Notes on a Minibinder for a Thermococcaceae DUF234 Domain-Containing Protein

The target is a DUF234 domain-containing protein from Thermococcaceae, and the binder is an 84-residue minibinder. A computational model scores predicted interfaces, so structures and outcomes alike are computed, not measured.

Target sequence: MINDNYFAFWFRYVLPNKVYLEAGLAEDVWERSKDDFNIYLGLIFEKLVRNPEVFLRLTGFHFTKLGRWWRRGEEVNVLALNEREKKALLIEVKWKELSKREAKGILRDLGRKAELVGLDSWKRFYGVVAKKIDDMEELREEGWLAWDLRDFEGLAH

Starting design: MTEEEQLYERHAATVEMILEAMRRLGLPVDDELVAFLYDVLFEAVDPPRRRKQAEANGGFYVRWIVDDDGRPRRVTPEDMRRMR

Predicted complex (target, then binder):
């Protein structure tokens, strides 16, 4: 379980990608490494959203099982089941800025993947988590679940 | 070298660059942080046997369950056997 000190440190310094610039790394070293660094940060971001303390505080979804789903080349980054209520929450996690159009595309694709998971008899919810989501309030008004880094700031204390 | 070994080496280099940058900034680097950063790496390099286990469970790789006291806990190998 990630303690609050790691959380605050991670969100303030490491996740915003400011540490390398302030550490004074040579420009050519940074240019060669930044893509791999961003990939790795995306993996951290997924792990944080799959952490039960973070997940519960972010989503309010009370689960009996929480994990990831992968089958035959298809993946859902976060799959949460409440088996007592027959409710499922599927979340895609992207360490990037998303337009509203990109976010809706991801959300619709989760609907397709829910059929592959076999959740036809379940009440299903679809969410996207990203670094930033343009027009996020419009997505929420349309009934989609959406979160970005602004929603994480209250979790770090 | 396999694709997963190449991925591991790339991410291990990234972990070491993060640690070096933190040291240059005078930021605390303790054993808990190092373990967290490498655990992210171990989870990211998903070996074929973890994928086979998920496939046998309908593709769902369960990491956390809620037990009788209502608190989340990490799935154990015994839990995996009971899910089948």
């Amino acid at each position: 379980m990630i303690n609050d000190n790691y959380f605050a440190f991670w969100f303030r310094y490491v996740l915003p990608n400011k540490v390398y610039l302030e550490a004074g790394l040579a420009e050519d070293v940074w240019e060669r490494s930044k893509d791999d660094f961003n990939i790795y940060l995306g993996l951290i971001f997924e792990k944080l959203v799959r952490n039960p303390e973070v997940f519960l505080r972010l989503t309010g979804f009370h689960f009996t099982k929480l994990g990831r789903w992968w089958r035959r080349g298809e993946e859902v980054n976060v799959l949460a089941l409440n088996e007592r209520e027959k409710k499922a929450l599927l979340i895609e996690v992207k360490w990037k800025e998303l337009s509203k159009r990109e976010a809706k595309g991801i959300l619709r694709d989760l609907g397709r993947k829910a059929e592959l998971v076999g959740l036809d008899s379940w009440k299903r919810f679809y969410g996207v988590v990203a670094k930033k989501i343009d027009d996020m309030e419009e997505l929420r008004e349309e009934g989609w679940l959406a979160w970005d880094l602004r929603d994480f700031e209250g979790l770090a204390h | 070298m396999t694709e997963e070994e190449q991925l591991y080496e790339r991410h291990a280099a990234t972990v070491e660059m993060i640690l070096e940058a933190m040291r240059r900034l005078g930021l605390p680097v303790d054993d808990e942080l190092v373990a967290f950063l490498y655990d992210v790496l171990f989870e990211a390099v998903d070996p074929p046997r973890r994928r086979k286990q998920a496939e046998a469970n309908g593709g769902f790789y369960v990491r956390w369950i809620v037990d009788d006291d209502g608190r989340p806990r990490r799935v154990t190998p015994e839990d995996m056997r009971r899910m089948r």

The starting design meets the target along two helices and a strand. On the binder's first helix, Arg10 forms a salt bridge with the target's Asp36, while Thr14, Val15 and Ile18 lie against the target's Phe37 and Tyr40. On its second helix, Phe36 and Val40 cover the target's Ile44 and the carbon chain of its Lys47. The binder's strand, residues 60 to 66, pairs backbone to backbone with the target's strand around Leu66 and Arg68. Each design below changes the best one so far, called the reference.

Under Arg50→Met + Arg63→Asp, the interface with the target is predicted to become stronger. Arg50, on the binder's second helix, has no steady contact before; Met50 rests against the target's Trp70. Arg63, on the strand, sits near the target's Arg50 and Arg68. Asp63 forms salt bridges with both and keeps the backbone hydrogen bond with the target's Leu66. A likely reason is that an acid suits this basic patch better than another arginine, though the two replacements are not separated. Both are carried forward in the new reference.

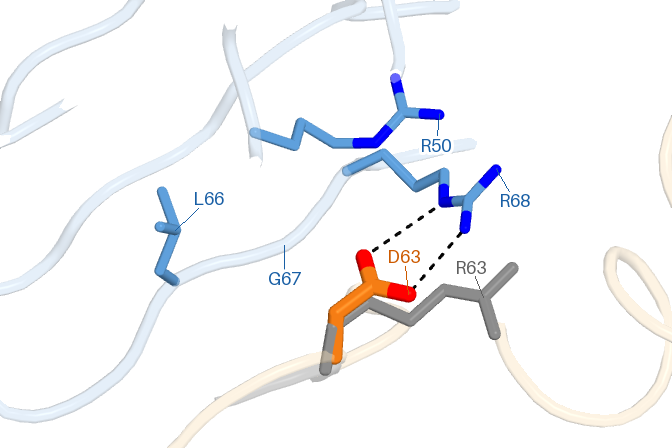
Close-up of Arg63→Asp, with the old side chain in gray, the new one in orange, and the target's Arg50, Leu66, Gly67 and Arg68 in blue. The close-ups each come from a single predicted structure, whose polar contacts are dashed; only those that persist from model to model count as bonds in the text.

The next design, Met22→Tyr + Val62→Gln, is predicted to underperform the reference. Tyr22, on the first helix, still touches the target's Phe9, and Gln62, on the strand, still touches the target's Lys65. The contacts do not account for the loss. One possibility is that polar glutamine gives less than valine does beside the lysine's carbon chain. The reference stays as it is.

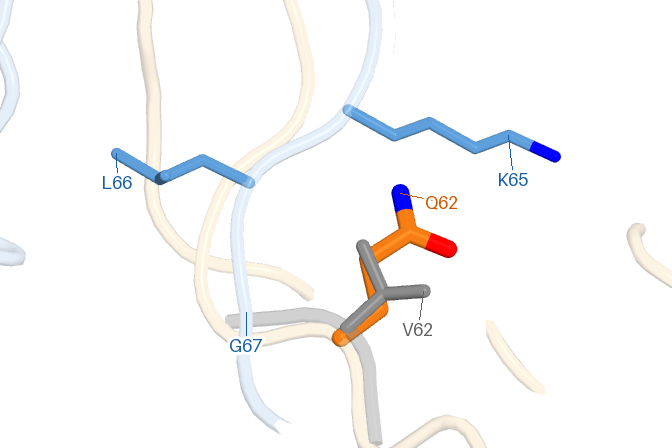
Close-up of Val62→Gln beside the target's Lys65, Leu66 and Gly67.

When Arg10→Met + Gly58→Glu is introduced into the reference, binding to the target is predicted to be weakened. Met10 still touches the target's Asp36 but cannot form the salt bridge that Arg10 makes. Glu58, in the loop before the strand, keeps its backbone hydrogen bond to the target's Trp69. The lost charge pair is the likelier cause, but the glutamate cannot be cleared. Neither replacement is kept.

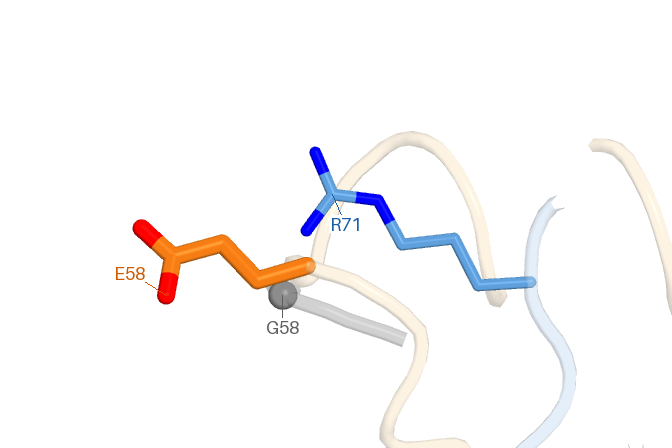
Close-up of Gly58→Glu near the target's Arg71.

If Gly59→Ile + Asp63→Tyr is engineered into this binder, the model expects the target to find it a looser partner. Ile59 keeps the backbone pairing with the target's Trp70. Tyr63 keeps the backbone bond to the target's Leu66 and touches its Arg50 and Arg68, but both salt bridges are gone. Losing the negative charge beside two arginines is a plausible reason. The reference is unchanged.

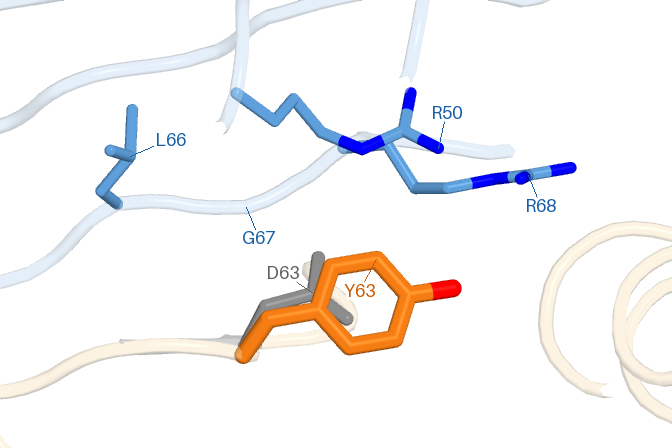
Close-up of Asp63→Tyr among the target's Arg50, Leu66, Gly67 and Arg68.

Under Leu25→Phe + Phe60→Tyr, the interface is predicted to become neither stronger nor weaker. Phe25, near the end of the first helix, leaves the target's Glu22 and Ala23 for its Val19. On the strand, Tyr60 stays against the target's Lys65, Leu79 and Leu81, and its side chain adds hydrogen bonds to the backbone of Lys65 and Leu79. The new polar contacts may simply offset the cost of burying a hydroxyl. The reference stands.

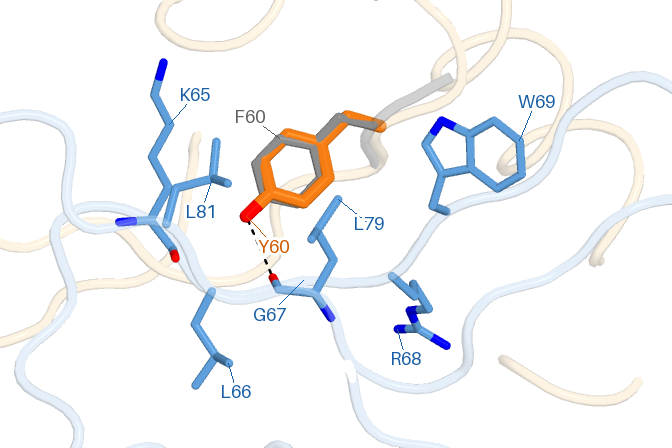
Close-up of Phe60→Tyr, with the target's Lys65, Leu66, Gly67, Arg68, Trp69, Leu79 and Leu81.

The design Glu32→Gln + Arg51→Tyr is predicted to match the reference. Glu32, at the start of the second helix, uses its side chain to hydrogen-bond to the backbone of the target's Met1 and Ile2; Gln32 bonds to the target's Asn3 instead. Tyr51 lies against the target's Trp70, as Arg51 does. One polar contact appears to replace another, and a flat aromatic ring serves about as well as arginine beside the tryptophan. Neither replacement is carried forward.

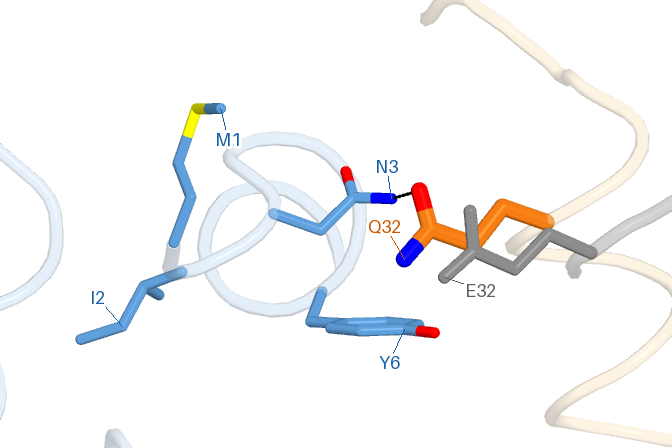
Close-up of Glu32→Gln near the target's Met1, Ile2, Asn3 and Tyr6.

When Met17→Arg + Glu32→Asp is introduced into the reference, binding to the target is predicted to be left essentially unchanged. Met17, on the first helix, touches the target's Leu25, Ser33 and Phe37, whereas Arg17 only grazes Val29 and Ser33. Asp32, one carbon shorter than glutamate, loses the hydrogen bonds to the target's first residues. Much contact goes at little predicted cost, so both places may lie at the edge of what matters. The reference stays.

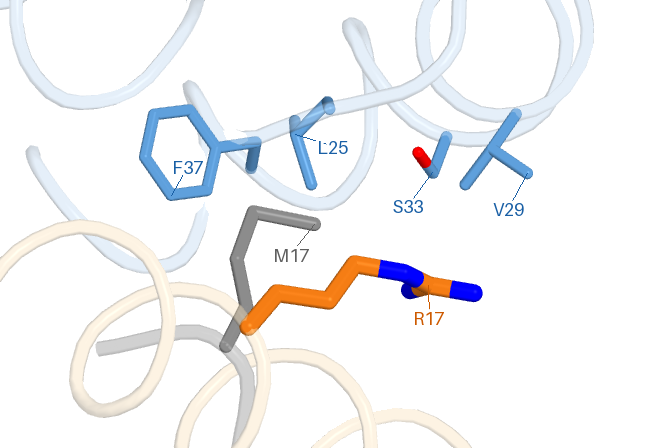
Close-up of Met17→Arg near the target's Leu25, Val29, Ser33 and Phe37.

If Arg10→Gly + Val40→Leu is engineered into this binder, it is predicted to be a looser partner for the target. Gly10 has no side chain to offer the target's Asp36, so the salt bridge disappears. Leu40, in the middle of the second helix, keeps the target's Tyr40, Ile44 and Lys47 but loses Leu43. The missing charge pair again looks the likelier cause, though Leu40 may contribute. The reference is kept.

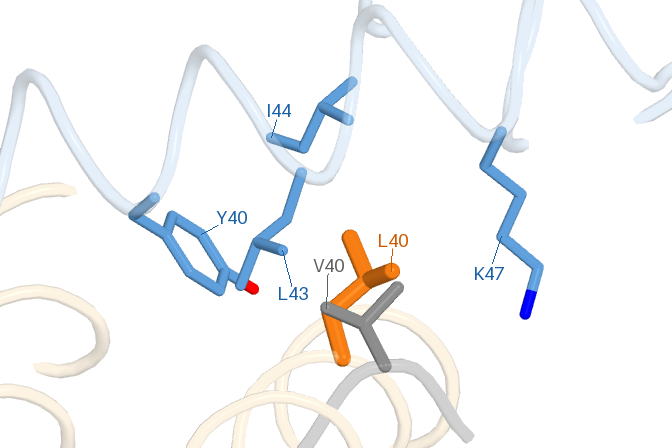
Close-up of Val40→Leu against the target's Tyr40, Leu43, Ile44 and Lys47.

Under Leu41→Gly + Phe60→Tyr, the interface with the target is expected to be neither stronger nor weaker. Leu41, on the second helix, has only slight contact with the target's Tyr40; Gly41 makes a backbone hydrogen bond to it. Tyr60 makes the same contacts as when it was paired with Phe25. Leu41 has little side-chain contact to lose, which fits the small effect. The reference does not change.

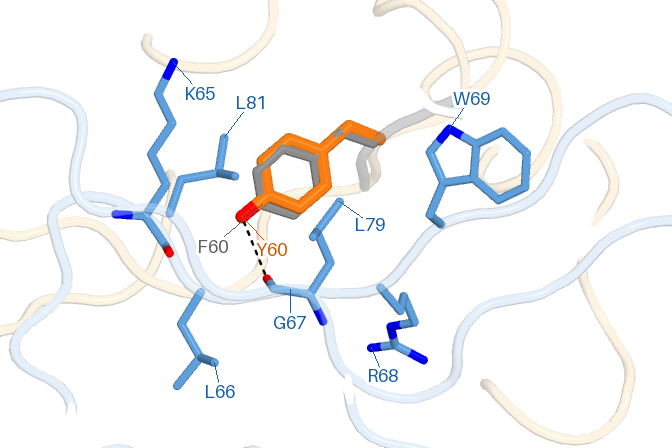
Close-up of Phe60→Tyr, here paired with Leu41→Gly, with the target's Lys65, Leu66, Gly67, Arg68, Trp69, Leu79 and Leu81.

The design Pro47→Met + Trp64→Tyr is predicted to outperform the reference. Pro47, on the second helix, has no steady contact, while Met47 reaches the target's Trp70. On the strand, Tyr64 keeps what Trp64 had: the target's Pro52 and Leu66, and the backbone pairing with Leu66. The added nonpolar contact on Trp70 is a reasonable explanation, but the pair is untested apart. Both replacements join the reference.

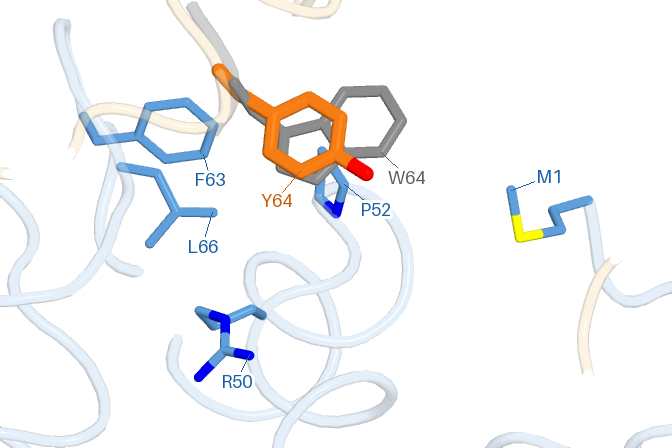
Close-up of Trp64→Tyr near the target's Met1, Arg50, Pro52, Phe63 and Leu66.

When Phe36→Leu + Tyr61→Pro is introduced into the new reference, binding is predicted to be weakened severely. Phe36 lies among the target's Ile2, Trp10, Ile44 and Lys47; Leu36 touches only Tyr6. Pro61, on the strand, keeps its modelled contacts with the target's Arg68 and Trp70. The smaller, non-aromatic side chain leaves much of the pocket unfilled, but proline, which suits strands poorly, may share the blame. The reference stays as it is.

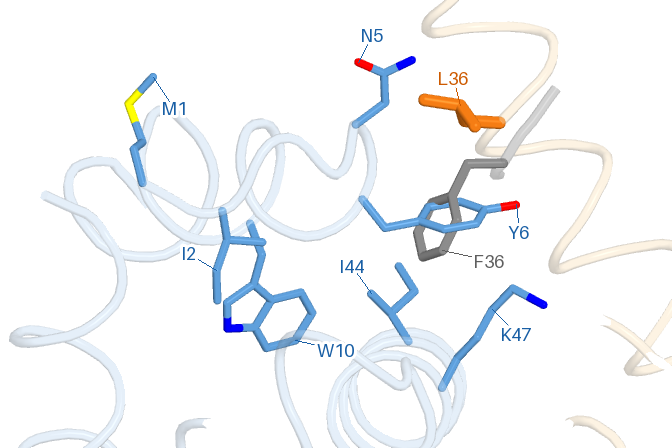
Close-up of Phe36→Leu among the target's Met1, Ile2, Asn5, Tyr6, Trp10, Ile44 and Lys47.

If Asp30→Lys + Pro72→Met is engineered into this binder, the target is expected to find it an unchanged partner. Asp30, in the loop between the helices, hydrogen-bonds to the target's Tyr6, and Lys30 makes no steady contact. Met72, on the second strand, keeps the target's Pro52 and Phe63 and adds Leu56. The extra nonpolar contact may balance the lost hydrogen bond. The reference stands.

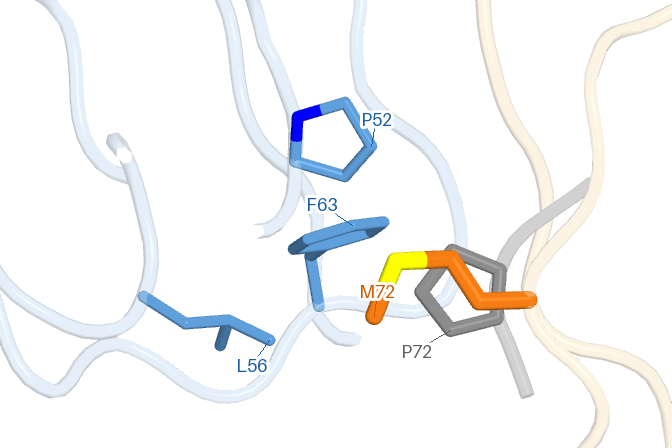
Close-up of Pro72→Met against the target's Pro52, Leu56 and Phe63.

Under Thr14→Lys + Arg51→Trp, the interface with the target is predicted to become weaker. Lys14, on the first helix, keeps the target's Phe37 and Tyr40 and adds Asp36, and Trp51 still lies against the target's Trp70. Nearby, the binder's His11 loses the target's Tyr40. These contacts do not clearly explain the result, and neither replacement can be singled out. The reference is retained.

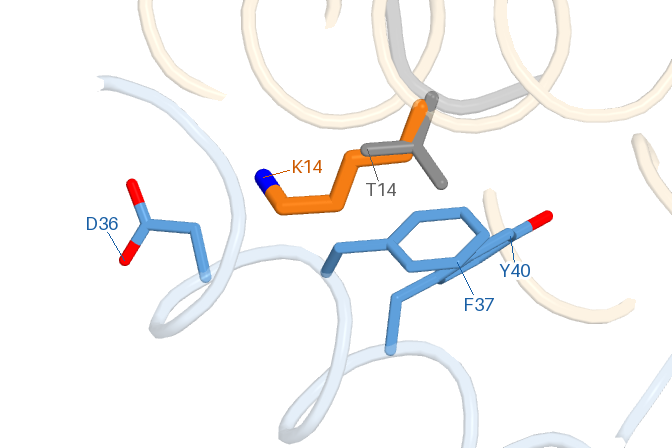
Close-up of Thr14→Lys near the target's Asp36, Phe37 and Tyr40.

The design Leu41→Phe + Gly59→Ser is predicted to underperform the reference. Phe41 has as little contact with the target's Tyr40 as Leu41 has. Ser59 keeps the backbone pairing with the target's Trp70, and its side chain adds a hydrogen bond to that residue's backbone. The local contacts therefore look richer, and they do not explain the loss. The reference remains.

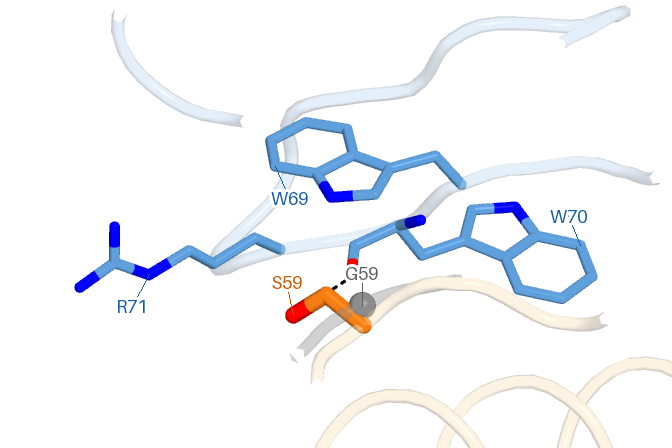
Close-up of Gly59→Ser beside the target's Trp69, Trp70 and Arg71.

When Leu25→Val + Val62→Met is introduced into the reference, binding to the target is predicted to be essentially unchanged. Val25 gives up the target's Tyr13 but touches Val19, Glu22 and Ala23. Met62 keeps Lys65 and adds the target's Leu66 and Leu79. Both replacements trade one nonpolar side chain for another, which fits the flat outcome. The reference is not replaced.

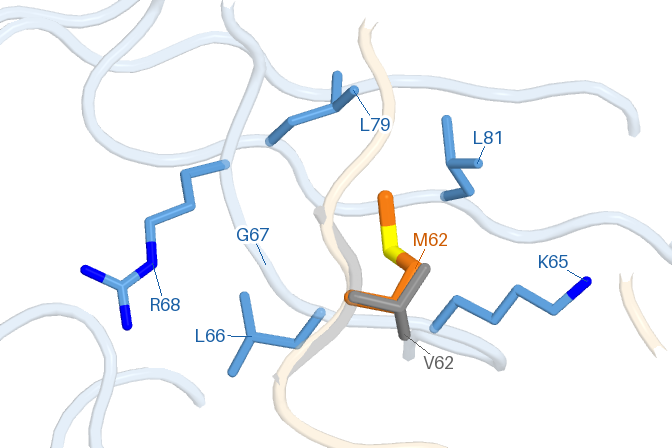
Close-up of Val62→Met near the target's Lys65, Leu66, Gly67, Arg68, Leu79 and Leu81.

The overall best is therefore the starting design with Arg50→Met + Arg63→Asp + Pro47→Met + Trp64→Tyr, and it is predicted to bind far better than the start.

Final design: MTEEEQLYERHAATVEMILEAMRRLGLPVDDELVAFLYDVLFEAVDMPRMRKQAEANGGFYVDYIVDDDGRPRRVTPEDMRRMR

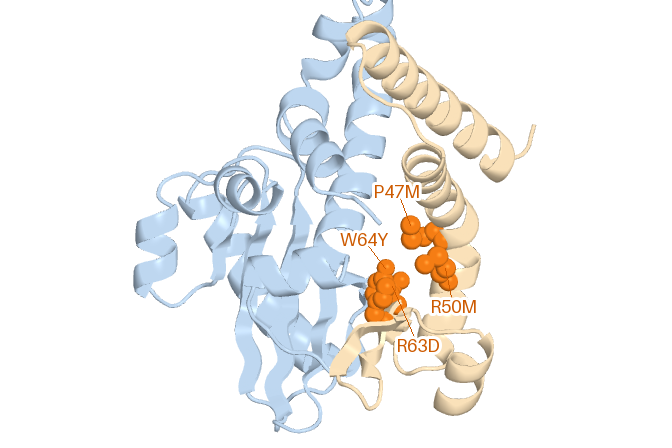
The whole final complex, with the target in pale blue, the binder in pale orange, and the side chains that differ from the start as orange spheres.

What does this target want from a binder? The predictions favor matching its charges first. Position 10 needs a basic side chain for the target's Asp36: both designs without Arg10 are predicted to be weaker, though each carries a second replacement. Position 63 favors an acid between the target's Arg50 and Arg68. Next comes nonpolar cover. Position 36 appears to need a large aromatic side chain, and positions 47 and 50 suit methionine against the target's Trp70. Position 64 accepts tyrosine, and position 62 seems to prefer a nonpolar side chain to glutamine. Position 60 takes phenylalanine or tyrosine equally well, and position 25 takes leucine, valine or phenylalanine.

The predictions advise against removing the charges at 10 and 63, shrinking Phe36, or placing proline in the pairing strand, although this last was tried only alongside the loss of Phe36. Gly59 is best left alone: both designs that replace it fare worse, for reasons the contacts do not settle. Since every design changes two residues at once, these lessons are leads to test singly, and only experiment can show whether any of these designs binds.